# A nanobody against a periplasmic protein

The target is a periplasmic protein, possibly one domain of it: MHGRLYLIALLLAGPALASEPSRYSYDEAPTDGYMYAVRYKQAKLACESLPDDLEADYAKAMRLTKEANPEFERTFVKGLAADLRWRKPATPEDQHLECDQSQHALRVTVSLARQWFPGAW

The starting nanobody is: QVKLQESGGGLVQPGESLTLSCAVSVRDSVIVSMGWYRQAPGKQREMVASINIFGDIDYLDSVKGRFTVSRDNTKNTVKLQMNSLKPEDTAIYYCNANVAGNNDTRDYWGQGTQVTVSS

The predicted pose of the binder on its target:
Amino acid sequence: MHGRLYLIALLLAGPALASEPSRYSYDEAPTDGYMYAVRYKQAKLACESLPDDLEADYAKAMRLTKEANPEFERTFVKGLAADLRWRKPATPEDQHLECDQSQHALRVTVSLARQWFPGAW
Amino acid sequence: QVKLQESGGGLVQPGESLTLSCAVSVRDSVIVSMGWYRQAPGKQREMVASINIFGDIDYLDSVKGRFTVSRDNTKNTVKLQMNSLKPEDTAIYYCNANVAGNNDTRDYWGQGTQVTVSS
Repeated sequence: MHGRLYLIALLLAGPALASEPSRYSYDEAPTDGYMYAVRYKQAKLACESLPDDLEADYAKAMRLTKEANPEFERTFVKGLAADLRWRKPATPEDQHLECDQSQHALRVTVSLARQWFPGAW
Repeated sequence: QVKLQESGGGLVQPGESLTLSCAVSVRDSVIVSMGWYRQAPGKQREMVASINIFGDIDYLDSVKGRFTVSRDNTKNTVKLQMNSLKPEDTAIYYCNANVAGNNDTRDYWGQGTQVTVSS
């Protein structure tokens, strides 16, 4: 049920989303607590700051997903503990690119939460 | 590095109010929770109020209904509104932040701010 609106949109717009699941994908939601934590840590590592609206949207997405997924908090704690093996890029330009990519991952995560919880936005 | 700057505190009469504020400066890390602890002379430090990254709040039973914690995740600021203060609330109040970096999680503490409620 949780992906129904997304699947309907894909059927109307073309081929179904061919998500390349990481080891963190689970049956009922495209993003679990582990991936929420890892993506947020990566963005905080890569970016000097995040836009306020993105911070607020991501926090809301986490709260909504946690309320709907009993495993969310347990997996989030695992994601916080994960060693990302992050290394600071050698140039400011490369760090800017990594920050942009990390922010995009957060925005995709928020977009998927909007699909799962459409009445809450 | 993580820095905590506390403000507020002072001397007040019973029944009066104070607001404590703490700005948490972090780089390259996630603030998992923020909160306030207090320590009165001769007592152990105790949690007063905490708020985690999900917005879940926990209070010491003796302050429920009188104290309100709030957090601005975008500005990394935690505030403690203390209403209906009593002499037993007299203590040094410490800001706390639990912070997750690349591969570790640590607690950080402010210098403390004195709250005195005259009897």

All structures and binding outcomes here are computed predictions, and none has been measured experimentally.

## The CDR loops and the target's helices

The first candidate has glutamate in place of both Ser29 and Val30 in CDR1, numbering sequentially along each chain. Its predicted bond with the target is far weaker than that of the starting design, our incumbent. Val30 nestles against the target's Tyr40, Lys41 and Lys44, while Ser29 only grazes Lys44. The mutant finds no reliable placement, perhaps because this patch offers mainly an aromatic ring and lysine hydrocarbon stems, poor surroundings for a carboxylate.

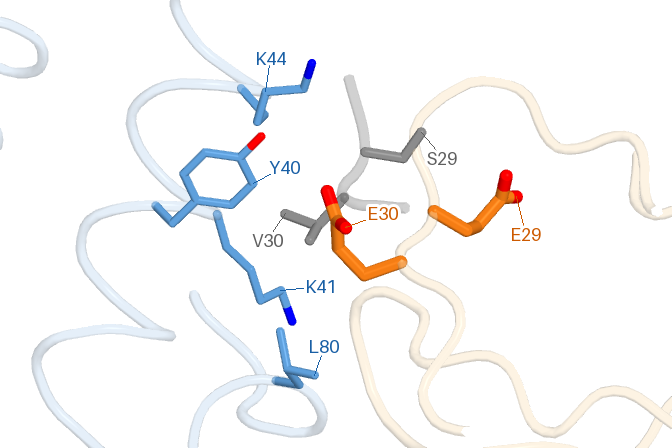
Glutamates replace Ser29 and Val30 near target Tyr40, Lys41 and Lys44, with old side chains gray, new ones orange and target residues blue. These views use one predicted model apiece and draw its polar contacts as dashes; only those that persist from model to model count as bonds in the text.

With glutamate in place of Asp56 in CDR2, modelled binding resembles the incumbent's. Either acid forms a salt bridge with target Lys66 while sitting near the like charge of target Glu73. The extra methylene changes neither relationship, and aspartate stays.

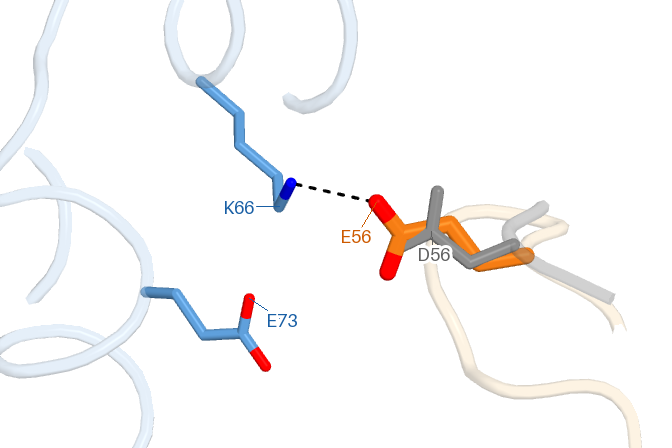
Glutamate replaces Asp56 beside target Lys66 and Glu73.

If I had to sum up the prediction for glutamate in place of Gly101 and aspartate in place of Asn102, it would be "worse". Both CDR3 positions keep their backbone hydrogen bonds to target Lys41. But residue 102 stops touching target Leu45 and brings a negative charge near target Asp83, either of which could contribute.

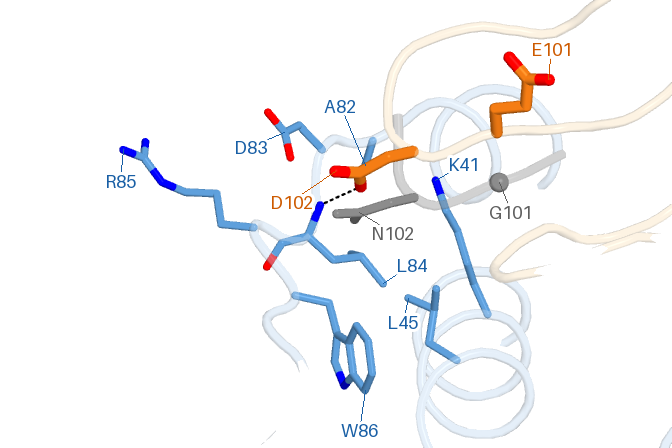
Glutamate and aspartate replace Gly101 and Asn102 near target Lys41, Leu45 and Asp83.

Leucine in place of Ile53, with isoleucine in place of Ala100, is predicted to reduce affinity sharply. Ile53 in CDR2 rests on the target's Tyr40, Met62 and Phe76, and Ala100 in CDR3 meets its Leu80. No dependable complex emerges for the mutant. Both replacements are hydrophobic, so I suspect shape, without knowing which position is responsible.

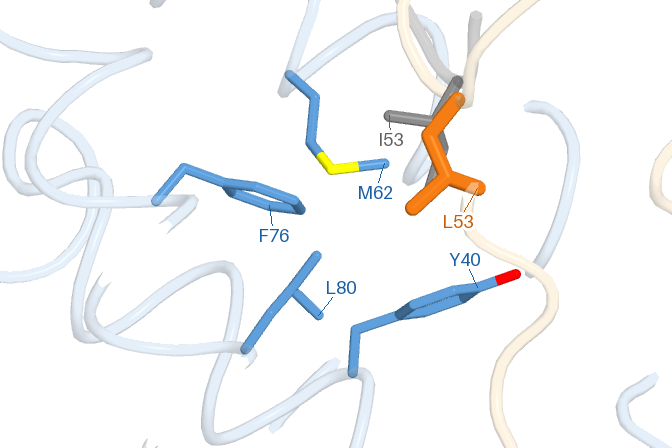
Leucine replaces Ile53 near target Tyr40, Met62 and Phe76.

Against the target, methionine in place of both Asp28 and Val30 makes for a much worse predicted binder. Asp28 lies against target Leu45, and Val30 against the same helix. The mutant cannot be positioned with confidence, possibly because a long, flexible chain is a poor substitute for compact valine.

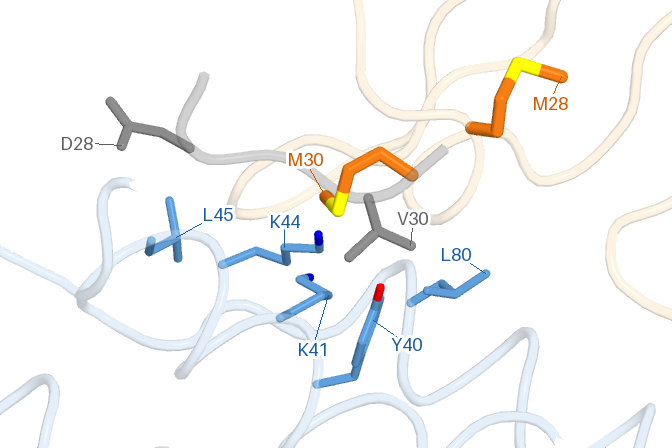
Methionines replace Asp28 and Val30 near target Tyr40, Lys41, Lys44 and Leu45.

As for isoleucine in place of Val30 alone, the nanobody is expected to end up binding worse. It still touches target Tyr40, Lys41 and Lys44, so no missing partner explains the loss. I infer a snug site where even one added carbon is unwelcome.

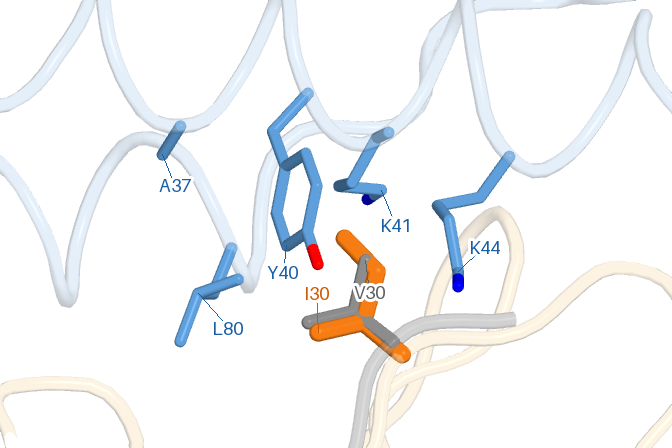
Isoleucine replaces Val30 among target Tyr40, Lys41, Lys44 and Leu80.

## Charged positions in CDR1 and CDR2

With histidine in place of Arg27, the computed bond with the target is about as strong as the incumbent's. Neither CDR1 side chain makes a lasting contact here, which fits the result. The starting design remains the incumbent.

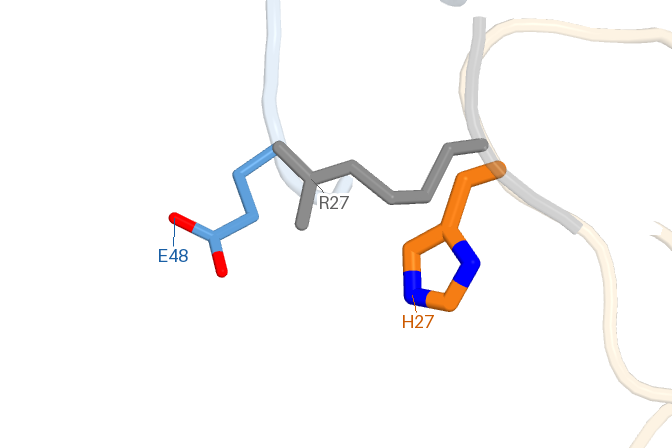
Histidine replaces Arg27 near target Glu48.

Predicted binding by the candidate with arginine in place of Asp28 surpasses the incumbent's. Aspartate simply leans on target Leu45. Arginine keeps that contact, hydrogen-bonds to the same residue's backbone and forms a salt bridge with target Glu48. These gains from its reach and charge apparently outweigh the proximity of target Lys88, and this candidate becomes the incumbent.

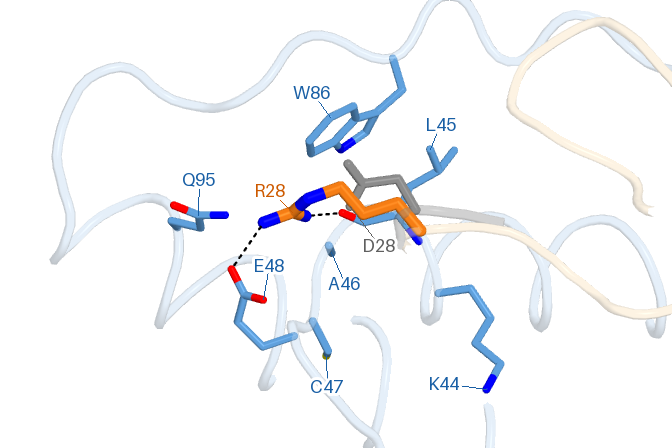
Arginine replaces Asp28 near target Leu45, Glu48 and Trp86.

On this new background, my word for glutamate in place of Asp56 would be "neutral", going by the prediction. The attraction to target Lys66 and the closeness to target Glu73 both persist, so Asp56 is again retained.

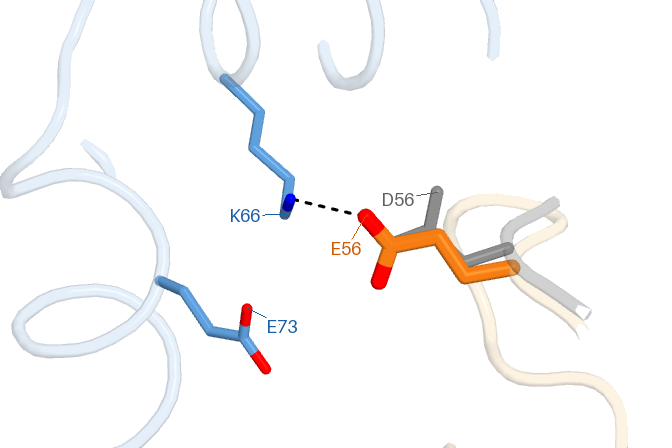
Glutamate replaces Asp56, with target Lys66 and Glu73 alongside.

## CDR1 and its neighbors on the helical face

Tyrosine in place of Val32, together with leucine in place of Gly101, is predicted to enhance affinity over the incumbent. Val32 reaches only target Leu80, whereas the tyrosine ring spreads across the target's Phe76, Val77 and Leu80 and hydrogen-bonds to its Glu73. Leu101 merely keeps the backbone bond to target Lys41.

Elsewhere, the binder's Val30 and Thr105 gain contact with target Leu80, and Thr105 with target Ala81, while binder Asn102 loses a hydrogen bond to the backbone of target Leu84. Tyrosine makes the more visible change, but neither mutation is tested alone. Both are carried forward.

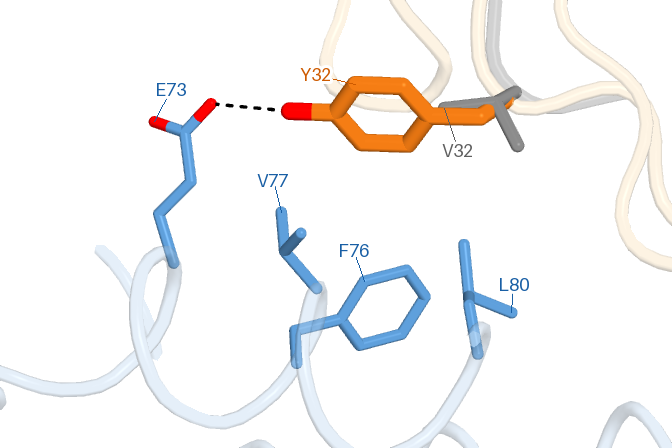
Tyrosine replaces Val32 against target Glu73, Phe76, Val77 and Leu80.

Alanine in place of Ser29 makes for an essentially unchanged binder in the prediction. Both residues just brush target Lys44, suggesting that the hydroxyl is dispensable. Binder Arg28 picks up contact with target Trp86 without evident benefit, and serine stays.

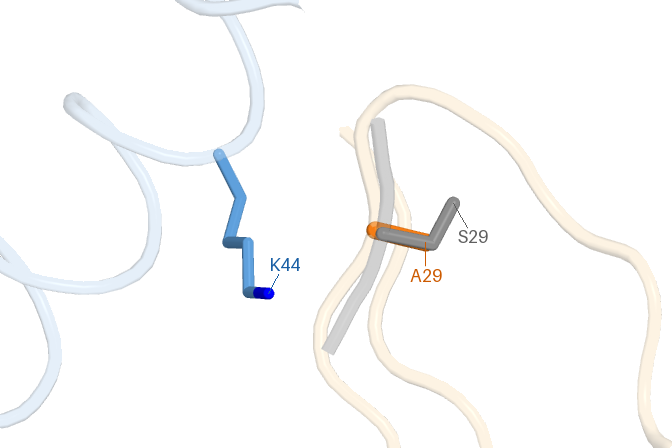
Alanine replaces Ser29 beside target Lys44.

As for leucine in place of Ser29 with threonine in place of Val30, modelled binding ends up far worse. Val30 now touches target Leu80 as well as Tyr40, Lys41 and Lys44, and the mutant has no trustworthy pose. Threonine is nearly valine's shape, so burying its hydroxyl may be the problem, though the leucine could also be responsible.

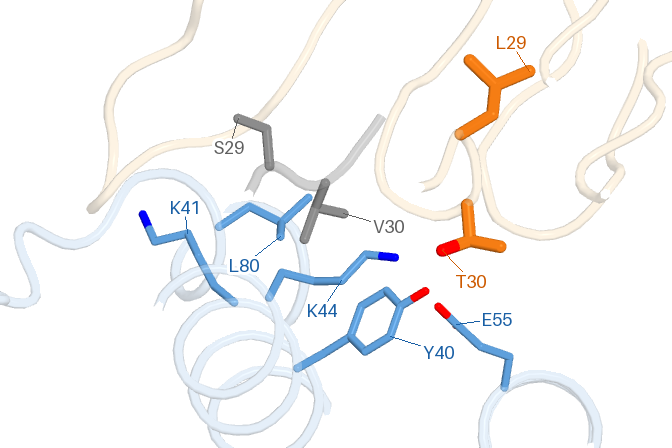
Leucine and threonine replace Ser29 and Val30 near target Tyr40, Lys41, Lys44 and Leu80, with the candidate overlaid on the incumbent's pose.

In the candidate with aspartate in place of both Arg28 and Asn102, the predicted bond is weaker than the incumbent's. Reverting position 28 removes the salt bridge to target Glu48 and the hydrogen bond to target Leu45. Asp102 gives up packing against the target's Leu45 and Trp86, along with a hydrogen bond to the latter's backbone. The reversion might suffice to explain the drop, so the cost of Asp102 remains uncertain.

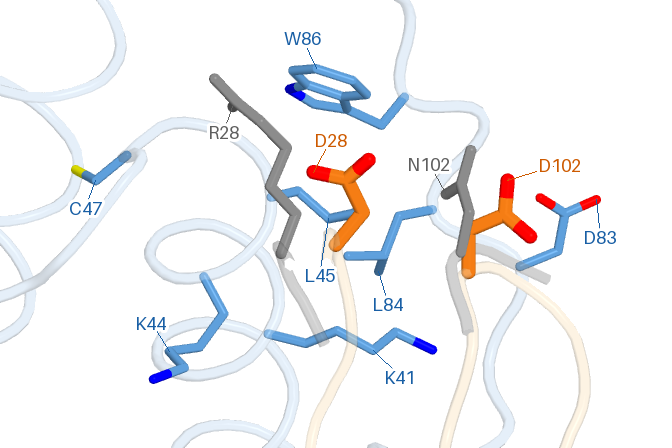
Aspartates replace Arg28 and Asn102 near target Leu45, Asp83, Leu84 and Trp86.

Computed binding with phenylalanine in place of Ile53 resembles the incumbent's. The ring meets the same target residues, Tyr40, Met62 and Phe76. This hydrophobic patch seems to accept an aromatic without rewarding it, and isoleucine is kept.

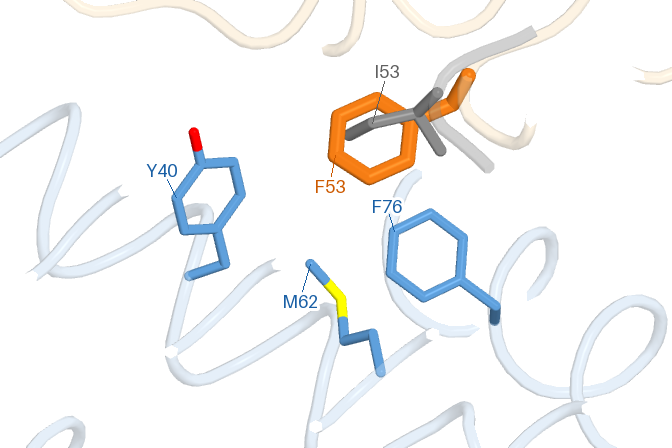
Phenylalanine replaces Ile53 against target Tyr40, Met62 and Phe76.

In a word, the prediction for arginine in place of Ser29 is "neutral". Serine skims target Lys44, and arginine only adds a glancing touch on neighboring Leu45. Binder Asn102 loses hydrogen bonds to the target backbone at Leu84 and Trp86, with no apparent net cost. The incumbent stands.

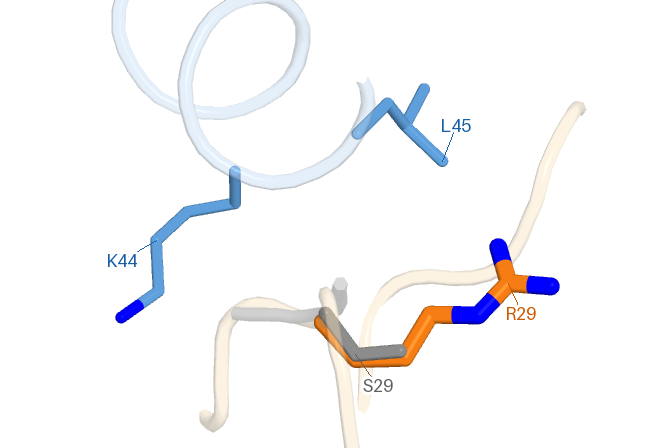
Arginine replaces Ser29 near target Lys44 and Leu45.

Isoleucine in place of Tyr32, combined with tryptophan in place of Ile53, is predicted to reduce affinity greatly. Position 32 keeps target Leu80 but loses Glu73, Phe76 and Val77. Tryptophan retains target Tyr40 and Met62 but trades Phe76 for Ala59, and binder Thr105 leaves target Leu80. Both mutated positions thus abandon target Phe76, a plausible part of the damage.

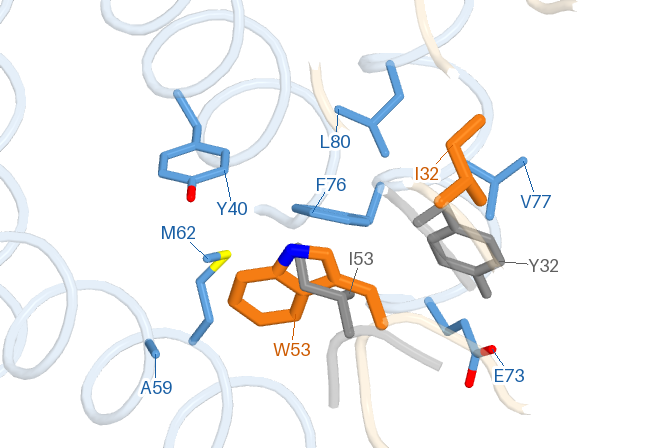
Isoleucine and tryptophan replace Tyr32 and Ile53 near target Ala59, Met62, Phe76 and Leu80.

Methionine in place of Val30, with leucine in place of Asp104, makes for a far worse modelled binder. Methionine keeps valine's partners and adds target Phe76, while residue 104 remains at the fringe of target Leu80 and Ala81. Binder Ala100 gains target Lys41, and binder Thr105 loses target Ala81. These contacts hardly explain so large a fall, though crowding at position 30 would fit the isoleucine result.

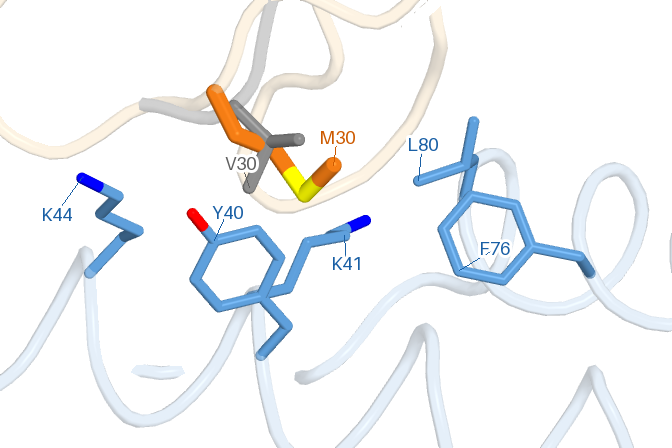
Methionine replaces Val30 among target Tyr40, Lys41, Lys44, Phe76 and Leu80.

## CDR3 and the target from Leu80 to Trp86

With glutamine in place of Asn103 and isoleucine in place of Thr105, the nanobody is expected to end up binding better. Residue 103 still lies against target Asp83, and residue 105 against target Leu80 and Ala81, a nonpolar surface that may suit isoleucine better than threonine. Binder Asn102 also gains a hydrogen bond to the backbone of target Arg85. The credit cannot be divided, and both mutations enter the incumbent.

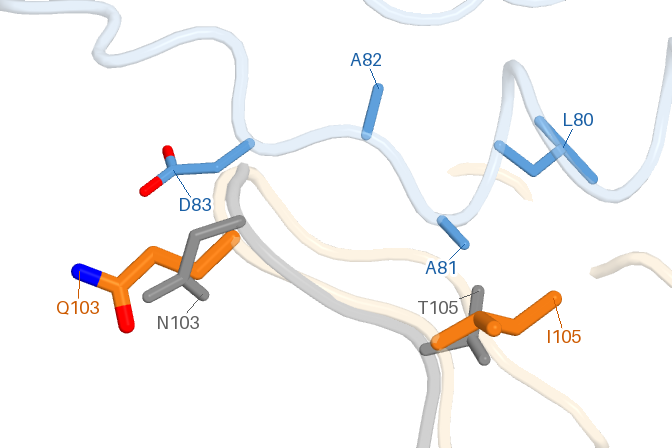
Glutamine and isoleucine replace Asn103 and Thr105 near target Leu80, Ala81 and Asp83.

In the candidate with proline in place of Leu101 and leucine in place of Gln103, the predicted bond is weaker than the incumbent's. The two positions keep their respective contacts with target Lys41 and Asp83, and binder Asp104 gains a backbone hydrogen bond with target Ala81. However, binder Asn102 loses its hydrogen bonds to the target's Leu84 and Arg85 and its packing against Trp86. Proline's constrained backbone may reshape the loop, although the leucine could contribute. Neither mutation is kept.

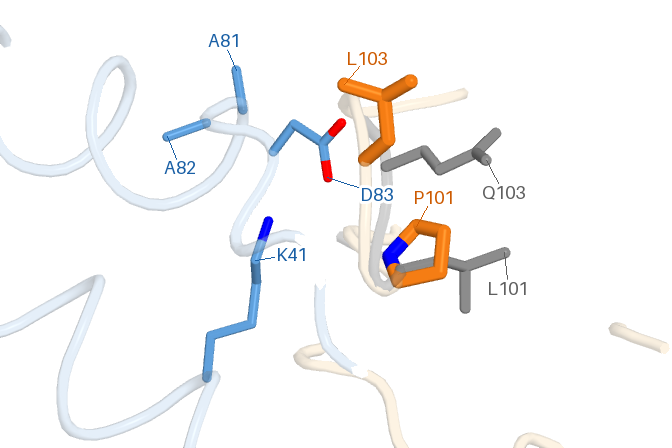
Proline and leucine replace Leu101 and Gln103 near target Lys41, Ala81 and Asp83.

## The whole interface

The best design carries Arg28, Tyr32, Leu101, Gln103 and Ile105. It is predicted to bind far better than the start, with a confidently modelled interface.

Its sequence is: QVKLQESGGGLVQPGESLTLSCAVSVRRSVIYSMGWYRQAPGKQREMVASINIFGDIDYLDSVKGRFTVSRDNTKNTVKLQMNSLKPEDTAIYYCNANVALNQDIRDYWGQGTQVTVSS

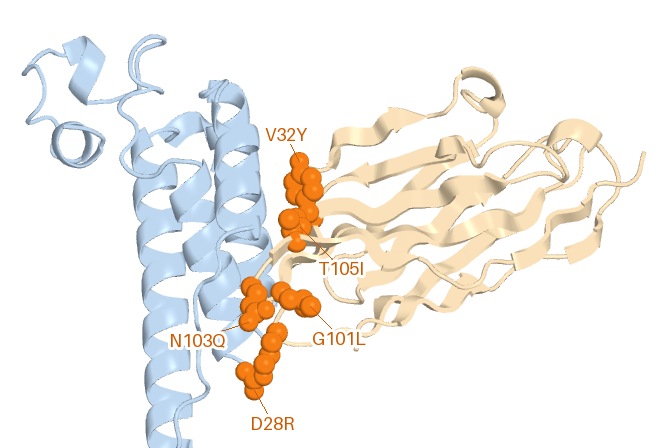
The final complex shows the target in pale blue and the binder in pale orange, with side chains that differ from the start as orange spheres.

In CDR1, the predictions favor arginine at 28, reaching target Glu48 and the backbone of Leu45. Binder Arg27 also pairs with that glutamate in the final model. Position 30 appears to want compact, nonpolar valine, since every candidate that replaces it fares worse, whereas position 29 tolerates alanine or arginine. Tyrosine at 32, introduced alongside Leu101, is favored against the target helix bearing Glu73, Phe76 and Leu80.

In CDR2, the favored design keeps hydrophobic side chains against target Met62 and Phe76: isoleucine at 53, where phenylalanine serves about equally, and the untested Phe54. Either acid at 56 can pair with target Lys66. In CDR3, the predictions favor retaining Asn102 against the target's loop from Leu84 to Trp86, with Gln103 and nonpolar Ile105 as a pair.

The clearest thing to avoid is extra bulk at binder position 30. On the less direct evidence of paired mutations, the predictions also discourage polarity there, acids at 101 and 102, proline at 101, and changes that pull positions 32 and 53 away from target Phe76.